# Designing a minibinder for an integron-associated effector binding protein

A surface that mixes oily and charged groups poses a double problem: a binder must cover the nonpolar parts without stranding polar ones away from water. The site on this integron-associated effector binding protein domain-containing protein from Bacillaceae was of that kind. One target helix presented F24, V28, P29, A32, Q33 and M36, while nearby strands carried the aromatic Y53 and Y128 and the acidic E49 and E136.

Target sequence: MTGEKREETFRIVGLKGKGNFADFSTEVPSLAQRIMEKIDELQAVTGPEVAIYEPKRDRDHVEGIYYVGVIVNDPLTSVPDGMTYLELNEEYAMGKGHDIENLHKDLMNWMDDQGYQRKTEAYIVETYHPMEDGGEEVVVYLPIEGA

Starting binder: MRIAALFKSGKYFVAEQDEKGRLKVREVSEEEYKRVYKESGKGMSPSAALQLFRKLNREVKKILQ

A model of the two together, with the target as the first chain:
Amino acid sequence: MTGEKREETFRIVGLKGKGNFADFSTEVPSLAQRIMEKIDELQAVTGPEVAIYEPKRDRDHVEGIYYVGVIVNDPLTSVPDGMTYLELNEEYAMGKGHDIENLHKDLMNWMDDQGYQRKTEAYIVETYHPMEDGGEEVVVYLPIEGA
Amino acid sequence: MRIAALFKSGKYFVAEQDEKGRLKVREVSEEEYKRVYKESGKGMSPSAALQLFRKLNREVKKILQ
């Protein structure tokens, strides 16, 4: 797997979740369902669907914040009730694939090989890109600690 | 086999996803939607659940067009 170092700005509108990492298997499906039921209320021009996650930093970090939503092209001053607007700007290690778990693992190994350090104070970003054959390409962005 | 539910544009949908990722989507009653809702996406990783509901939303939008 070949990664890429990139600076990116993400403008995101989505629903916020917060809960124990252990409960994500129940909470994330509910949040994903809710955003998909509400997303047509957003009038902005939208890009890919996105999820962002607080990384689990250690065994004592038991709750995490996450968002499920869409990328938007322009800054927004307001969003539909219940949604949140965020801007993220970081240096990222970026990788693409179809198997998300292996993609994260391979991208972290690539970062280690390059000597890049994970920035655990910033959100992990996953973007989702439907393909014509009915499959989906996932792009993962892992924040890099600055020099 | 995975199961999901979605309410959109005043209509209720459920879907089953096979092991190859193909969705079979059907319009259902509110009662069936509520029953499926409780099991919708259950036991899936966060990323897998997001993929399922995104794919379901795209299919429902095709049906509604």

The 65-residue binder met this site with its first strand and both helices. Each mutant was compared with the current lead, initially the starting design. All structures and effects described here were computed, and none was confirmed by experiment.

## 1. L6F

Binder L6, on the first strand, rested against target M36 and E37. With phenylalanine there, predicted binding was unchanged, and the lead stayed as it was. The ring touched the same residues, and binder A49 picked up target V28, but the added bulk brought no evident benefit.

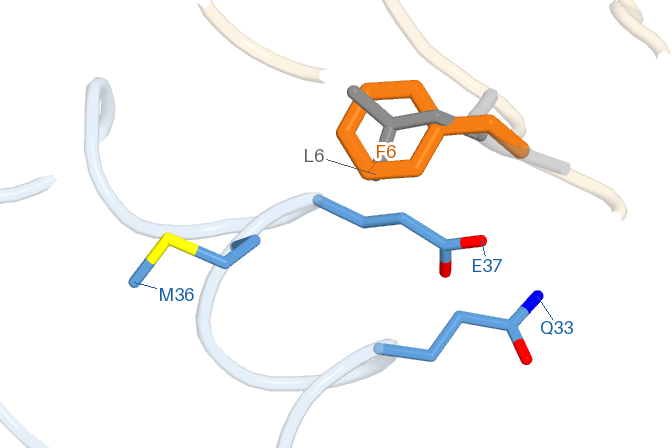
L6F beside target Q33, M36 and E37, with the old side chain gray, the new one orange and target residues blue. Each close-up shows one of several predicted models, with close polar atoms joined by dashes; the discussion ignores those that don't recur across predictions.

## 2. P46F

Binder P46, in the second helix, lay against target F24 and V28. Predicted affinity fell when it became phenylalanine. The ring kept F24 and reached L31, Y66 and V68 in place of V28. This wider reach probably failed to compensate for losing proline's compact, rigid shape.

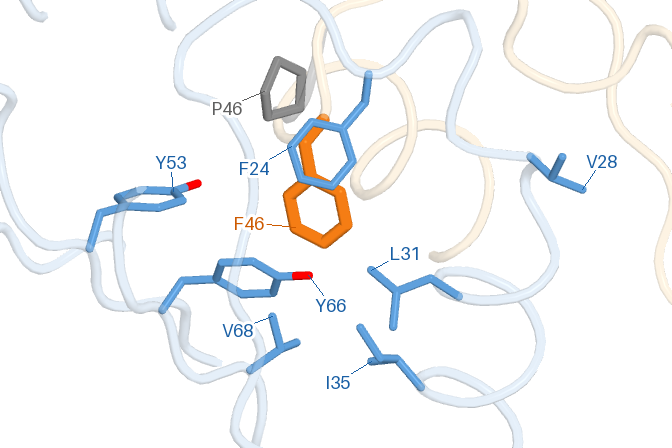
P46F with target F24, V28, L31, Y66 and V68.

## 3. R58I

Further along that helix, binder R58 touched target P130 and formed a salt bridge with E136. The isoleucine mutant was expected to be a much weaker binder. It could not be placed reliably on the target, plausibly because a short hydrocarbon cannot pair with a carboxylate.

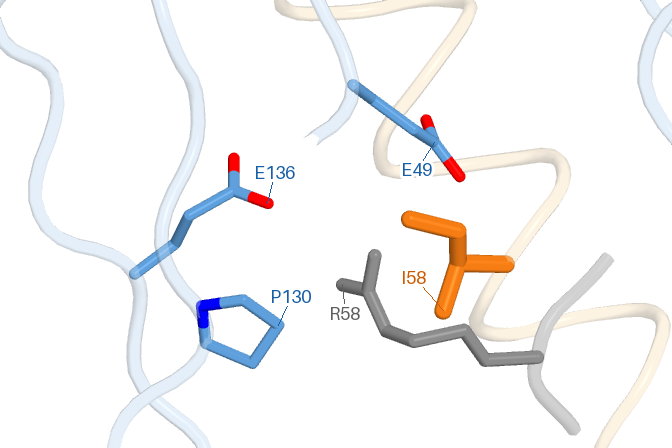
R58I near target E49, P130 and E136.

## 4. P46E

Glutamate replaced the binder proline that sat against target F24 and V28. The predicted effect was strongly negative, and no dependable binding geometry emerged. A flexible, charged side chain was probably a poor match for these nonpolar neighbors.

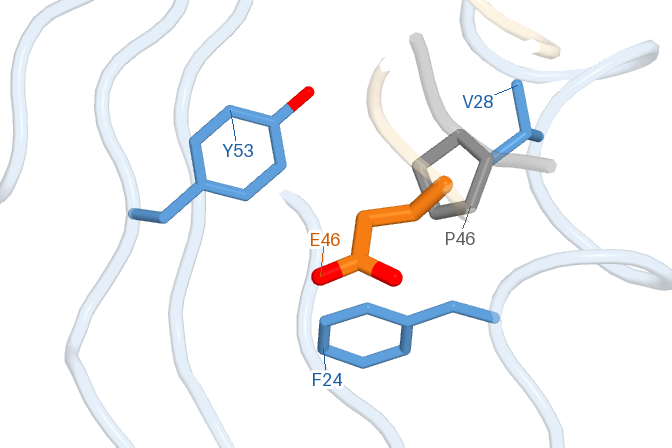
P46E near target F24, V28 and Y53.

## 5. L50A

Binder L50 projected from the second helix onto target V28, A32 and V68. Trimming it to alanine sharply reduced predicted binding and left the binder's placement uncertain. A lone methyl group presumably left too much of this hydrophobic patch unfilled.

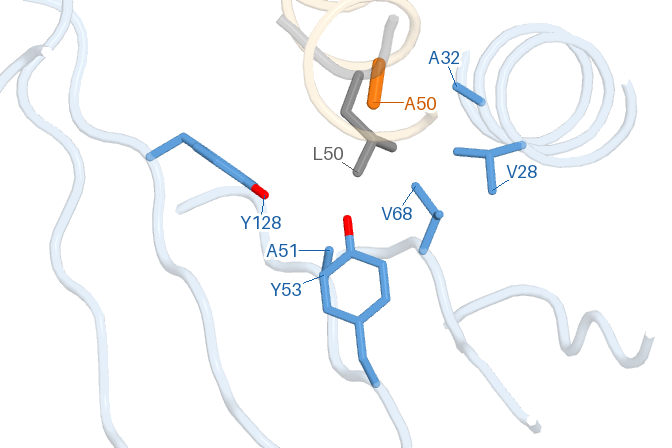
L50A laid onto the earlier design's pose, with target V28, A32 and V68.

## 6. L50M

Methionine was next to replace binder L50 against target V28, A32 and V68. Predicted affinity held steady, so leucine stayed. Methionine retained A32 and V68 but lost V28, suggesting that a similar nonpolar volume could serve without identical contacts.

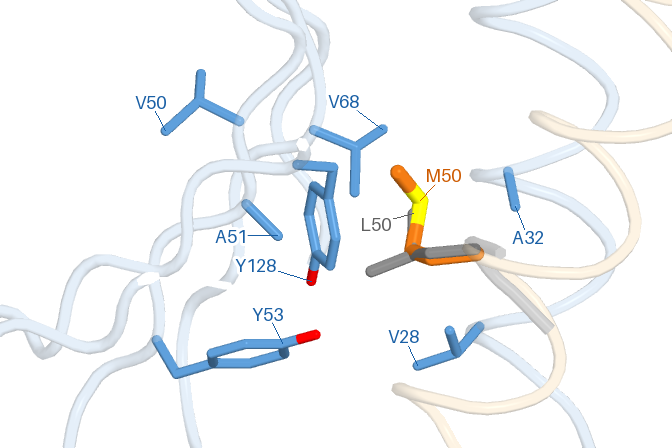
L50M among target V28, A32, V68 and Y128.

## 7. A49V

Binder A49, in the second helix, touched target P29. Enlarging it to valine was expected to hurt. Valine found no partner beyond P29, and its β-branched side chain, less favorable in a helix than alanine's, may have imposed a cost with no return.

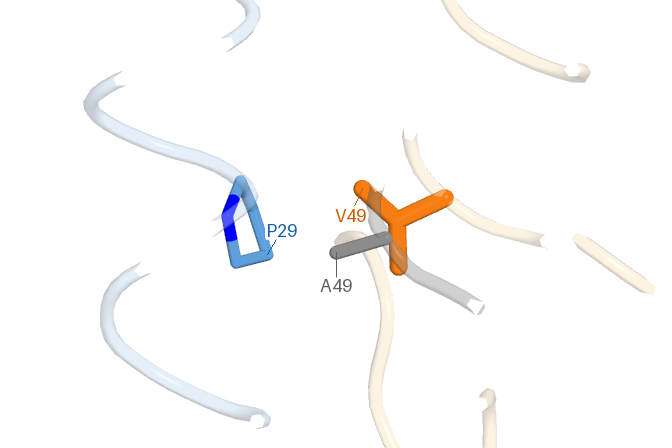
A49V against target P29.

## 8. L50E

This change put an acid in place of binder L50, which contacted target V28, A32 and V68. Predicted affinity dropped. In a shifted pose, glutamate touched target V28 and Y128 and hydrogen-bonded to Y53. Binder R2 gained a salt bridge to target E101, while the binder's first strand rearranged around target Q33 and L6 left target M36 and E37. The new polar contacts probably did not repay the cost of burying a charge.

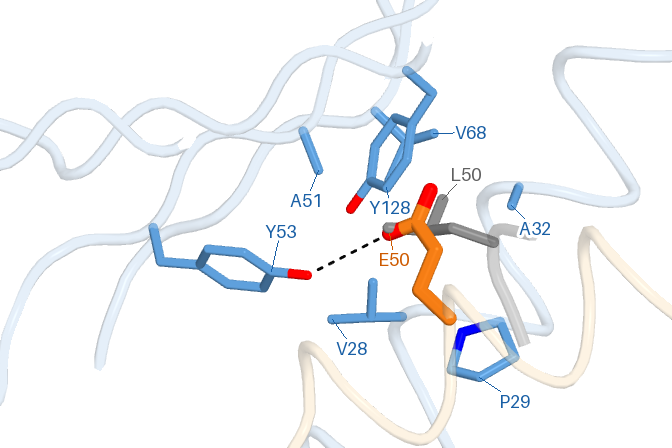
L50E with target V28, Y53 and Y128.

## 9. L50I

Binder L50, over target V28, A32 and V68, was exchanged for its isomer isoleucine. Predicted binding improved, and this mutant became the current lead. I50 contacted target V68 and Y128, and binder R54 gained contact with target P130. Moving the branch point may have fitted the same hydrophobic volume better to the target's strands.

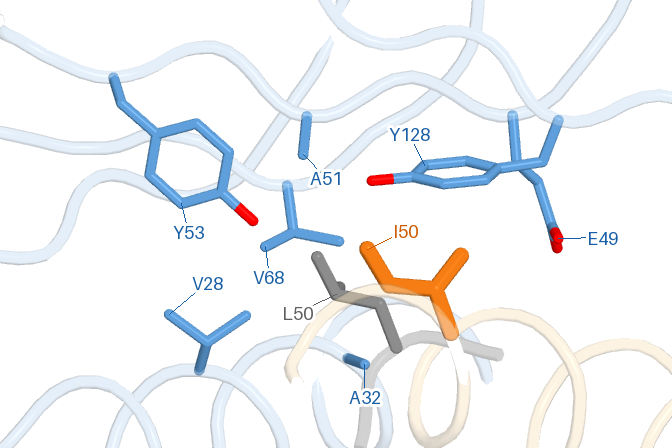
L50I among target V28, A32, V68 and Y128.

## 10. F53W

In the current lead, binder F53 extended from the second helix to target A32, Q33 and M36. With tryptophan, predicted affinity rose greatly, and the change was carried forward. The indole kept those partners and added P29, so its broader face likely covered the target helix more fully.

The pose also moved, which may have contributed. Binder R2 paired with target E101, and binder K8 settled against target M36. Binder F7 replaced A5 in a backbone hydrogen bond to target Q33, while binder L6 and F7 both left target E37.

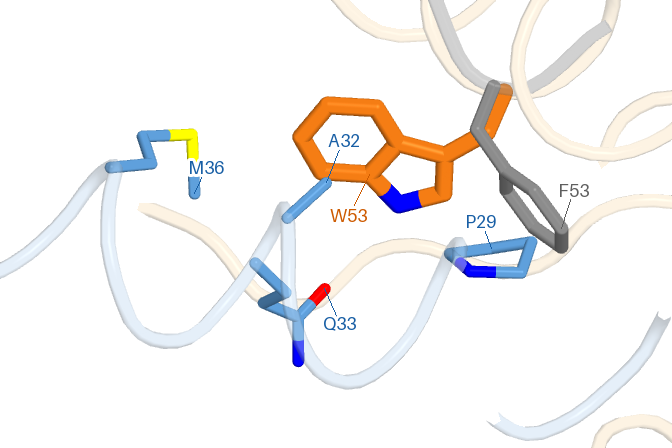
F53W with target P29, A32, Q33 and M36, the old binder laid onto the new pose.

## 11. F7S

Binder F7, on the first strand, made a backbone hydrogen bond to target Q33. Serine was expected to hurt severely, and the mutant had no trustworthy pose. The contact alone did not explain this, since serine has the same backbone. The ring may have supported the binder's own fold.

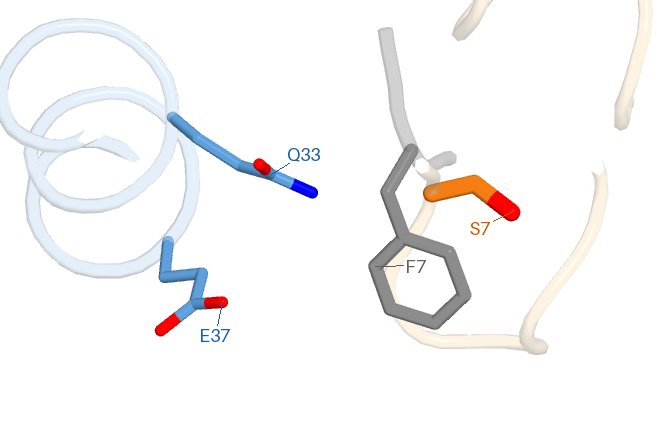
F7S near target Q33 and E37.

## 12. I50L

With W53 present, binder I50 touched target V28, A32 and V68. Restoring leucine was expected to give a stronger binder, and this mutant took over as the current lead. L50 now contacted target V28 and Y128. The preference between the isomers had reversed, probably because tryptophan and the accompanying shift in pose altered the space available.

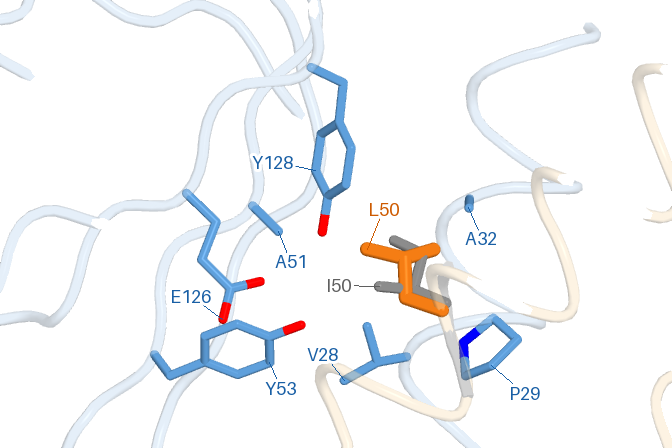
I50L among target V28, A32 and Y128.

## 13. R54M

Binder R54, in the second helix, formed salt bridges with target E49 and E136 and lay against Y128. Methionine caused a steep fall in predicted affinity. It touched target M36, E49 and Y128 but offered the acids no countercharge, the likeliest cause. Elsewhere, binder Y37 traded target T26 and S30 for P29, binder S45 engaged target E101, and binder K8 lost target M36.

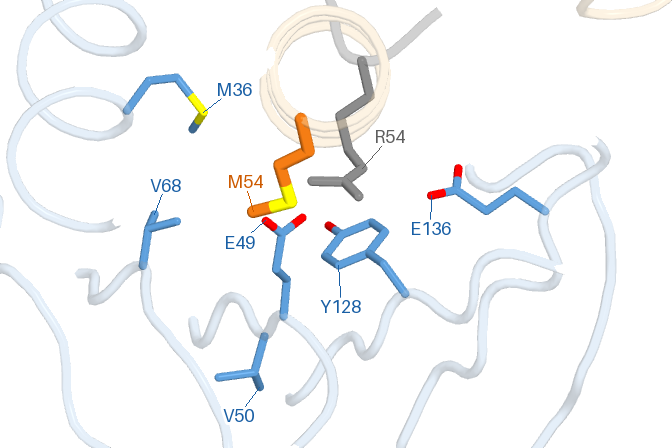
R54M with target M36, E49, Y128 and E136.

## 14. R2I

On the first strand, binder R2 made a salt bridge with target E101. The predicted effect of isoleucine was negative. It held no persistent contact with the target, suggesting that arginine's length and charge had provided a useful tether.

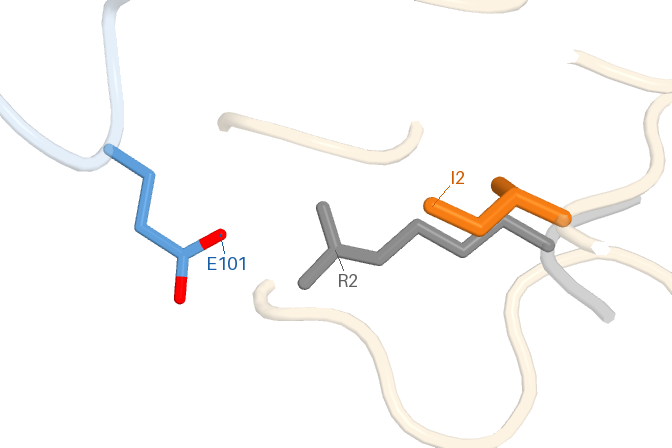
R2I near target E101.

## 15. P46I

In the current lead, binder P46 nestled against target F24 and Y53. Predicted binding was greatly reduced with isoleucine, which touched F24 and Y66. Binder S47 gained a hydrogen bond to target Y53, but binder K8 and R58 lost packing against target M36 and E136, respectively. Since aromatic, acidic and aliphatic replacements had all fared worse, proline's shape or backbone constraint probably mattered.

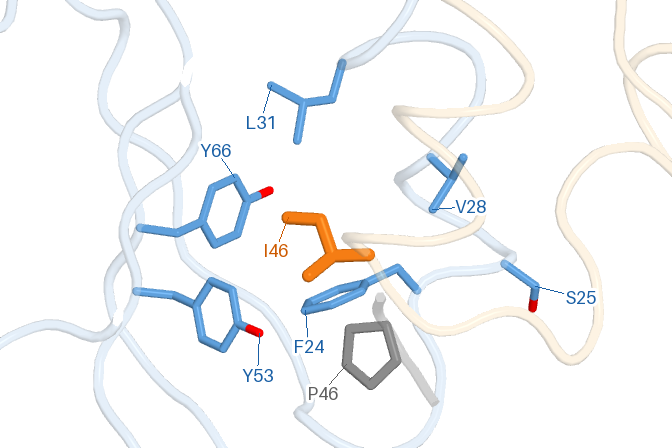
P46I with target F24, Y53 and Y66.

## 16. L6T

Binder L6 by now only grazed target Q33. Threonine left predicted affinity about the same and was not adopted. It hydrogen-bonded to Q33, which binder F7 also packed against. Binder R58 bonded to the backbone of target G134, while binder K8 lost target M36. Like L6F, this suggested a tolerant position.

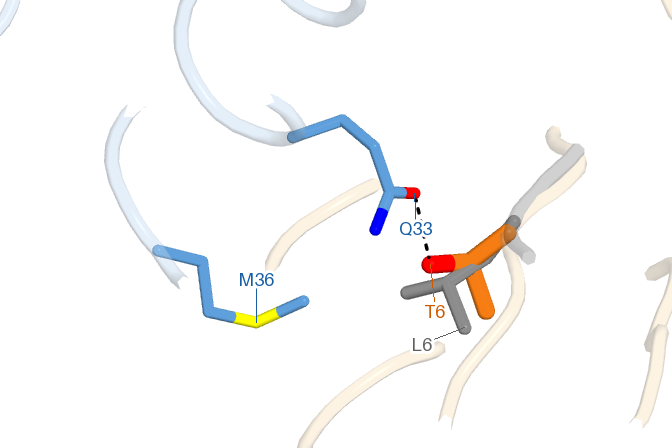
L6T beside target Q33 and M36.

## 17. S45A

Binder S45, in the loop before the second helix, made only glancing contact with target S25 and E101. Alanine was expected neither to help nor to hurt, and serine was retained. A45 still brushed S25, and binder R58 hydrogen-bonded to the backbone of target G134. The hydroxyl apparently contributed little.

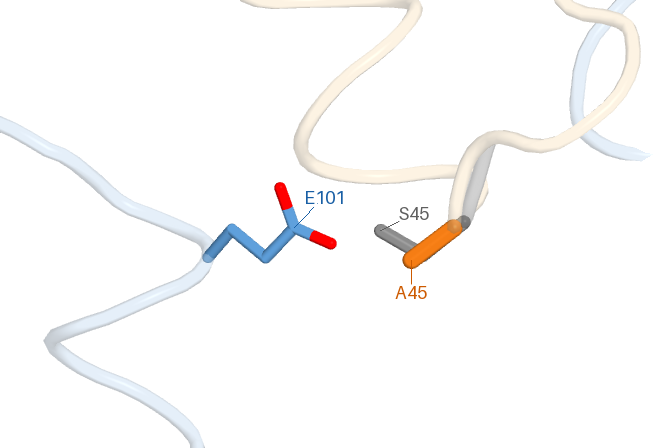
S45A near target E101.

## 18. Y33H

Binder Y33, in the first helix, lay at the fringe of target Q33. With histidine, predicted binding was essentially unchanged, leaving the current lead in place. The smaller ring made no lasting target contact, but there had probably been little to lose.

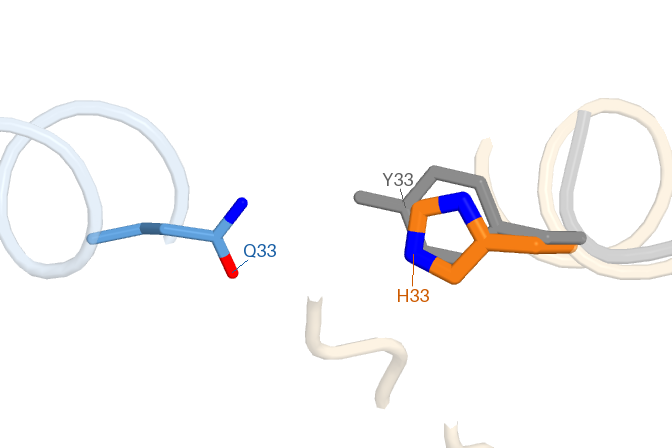
Binder Y33H near target Q33.

## 19. F7Y

Tyrosine added a hydroxyl to binder F7, whose backbone hydrogen-bonded to target Q33. The predicted effect was neutral, and phenylalanine was kept. The backbone bond persisted. Set beside F7S, this supported the inference that a large ring was useful here.

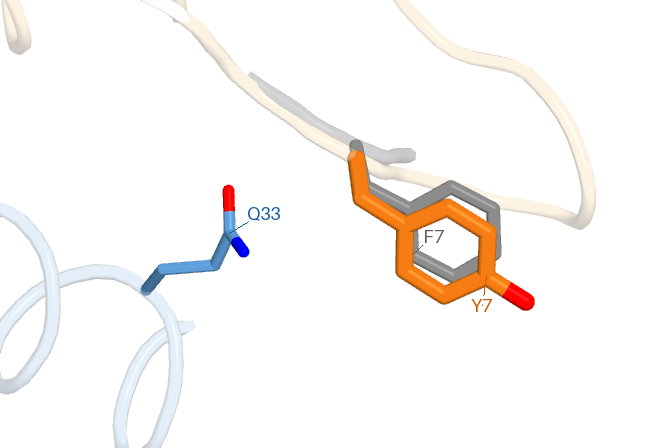
F7Y beside target Q33.

## The resulting design

The best design was the mutant from step 12. Because position 50 had returned to leucine, it differed from the start only by F53W. It had a confidently modelled interface and was expected to be a much stronger binder than the starting design.

Final binder: MRIAALFKSGKYFVAEQDEKGRLKVREVSEEEYKRVYKESGKGMSPSAALQLWRKLNREVKKILQ

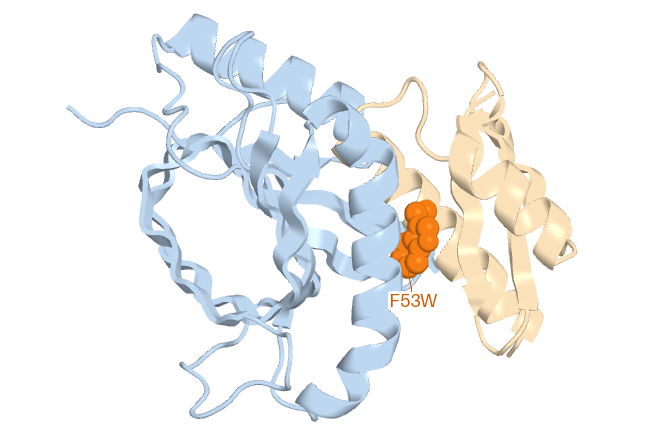
The whole final complex, with the target pale blue, the binder pale orange and the side chain that differs from the start as orange spheres.

## What this target wants from a binder

The predictions favored a second helix that matched both the nonpolar and the acidic parts of the site. Tryptophan at binder position 53 covered target P29, A32, Q33 and M36. Position 50 called for a medium-sized hydrophobic residue, with leucine preferred to isoleucine alongside W53. Proline suited position 46, beside target F24 and Y53, and alanine was preferred to valine at 49.

Around this core, the predictions favored arginine at binder position 54 for target E49 and E136, at 58 for E136, and at 2 for E101. An aromatic side chain was preferred at binder position 7, while 6, 33 and 45 tolerated the changes tried. The modelled results argued against replacing those arginines with nonpolar residues, placing an acid at 46 or 50, enlarging 46, or shrinking 7 or 50.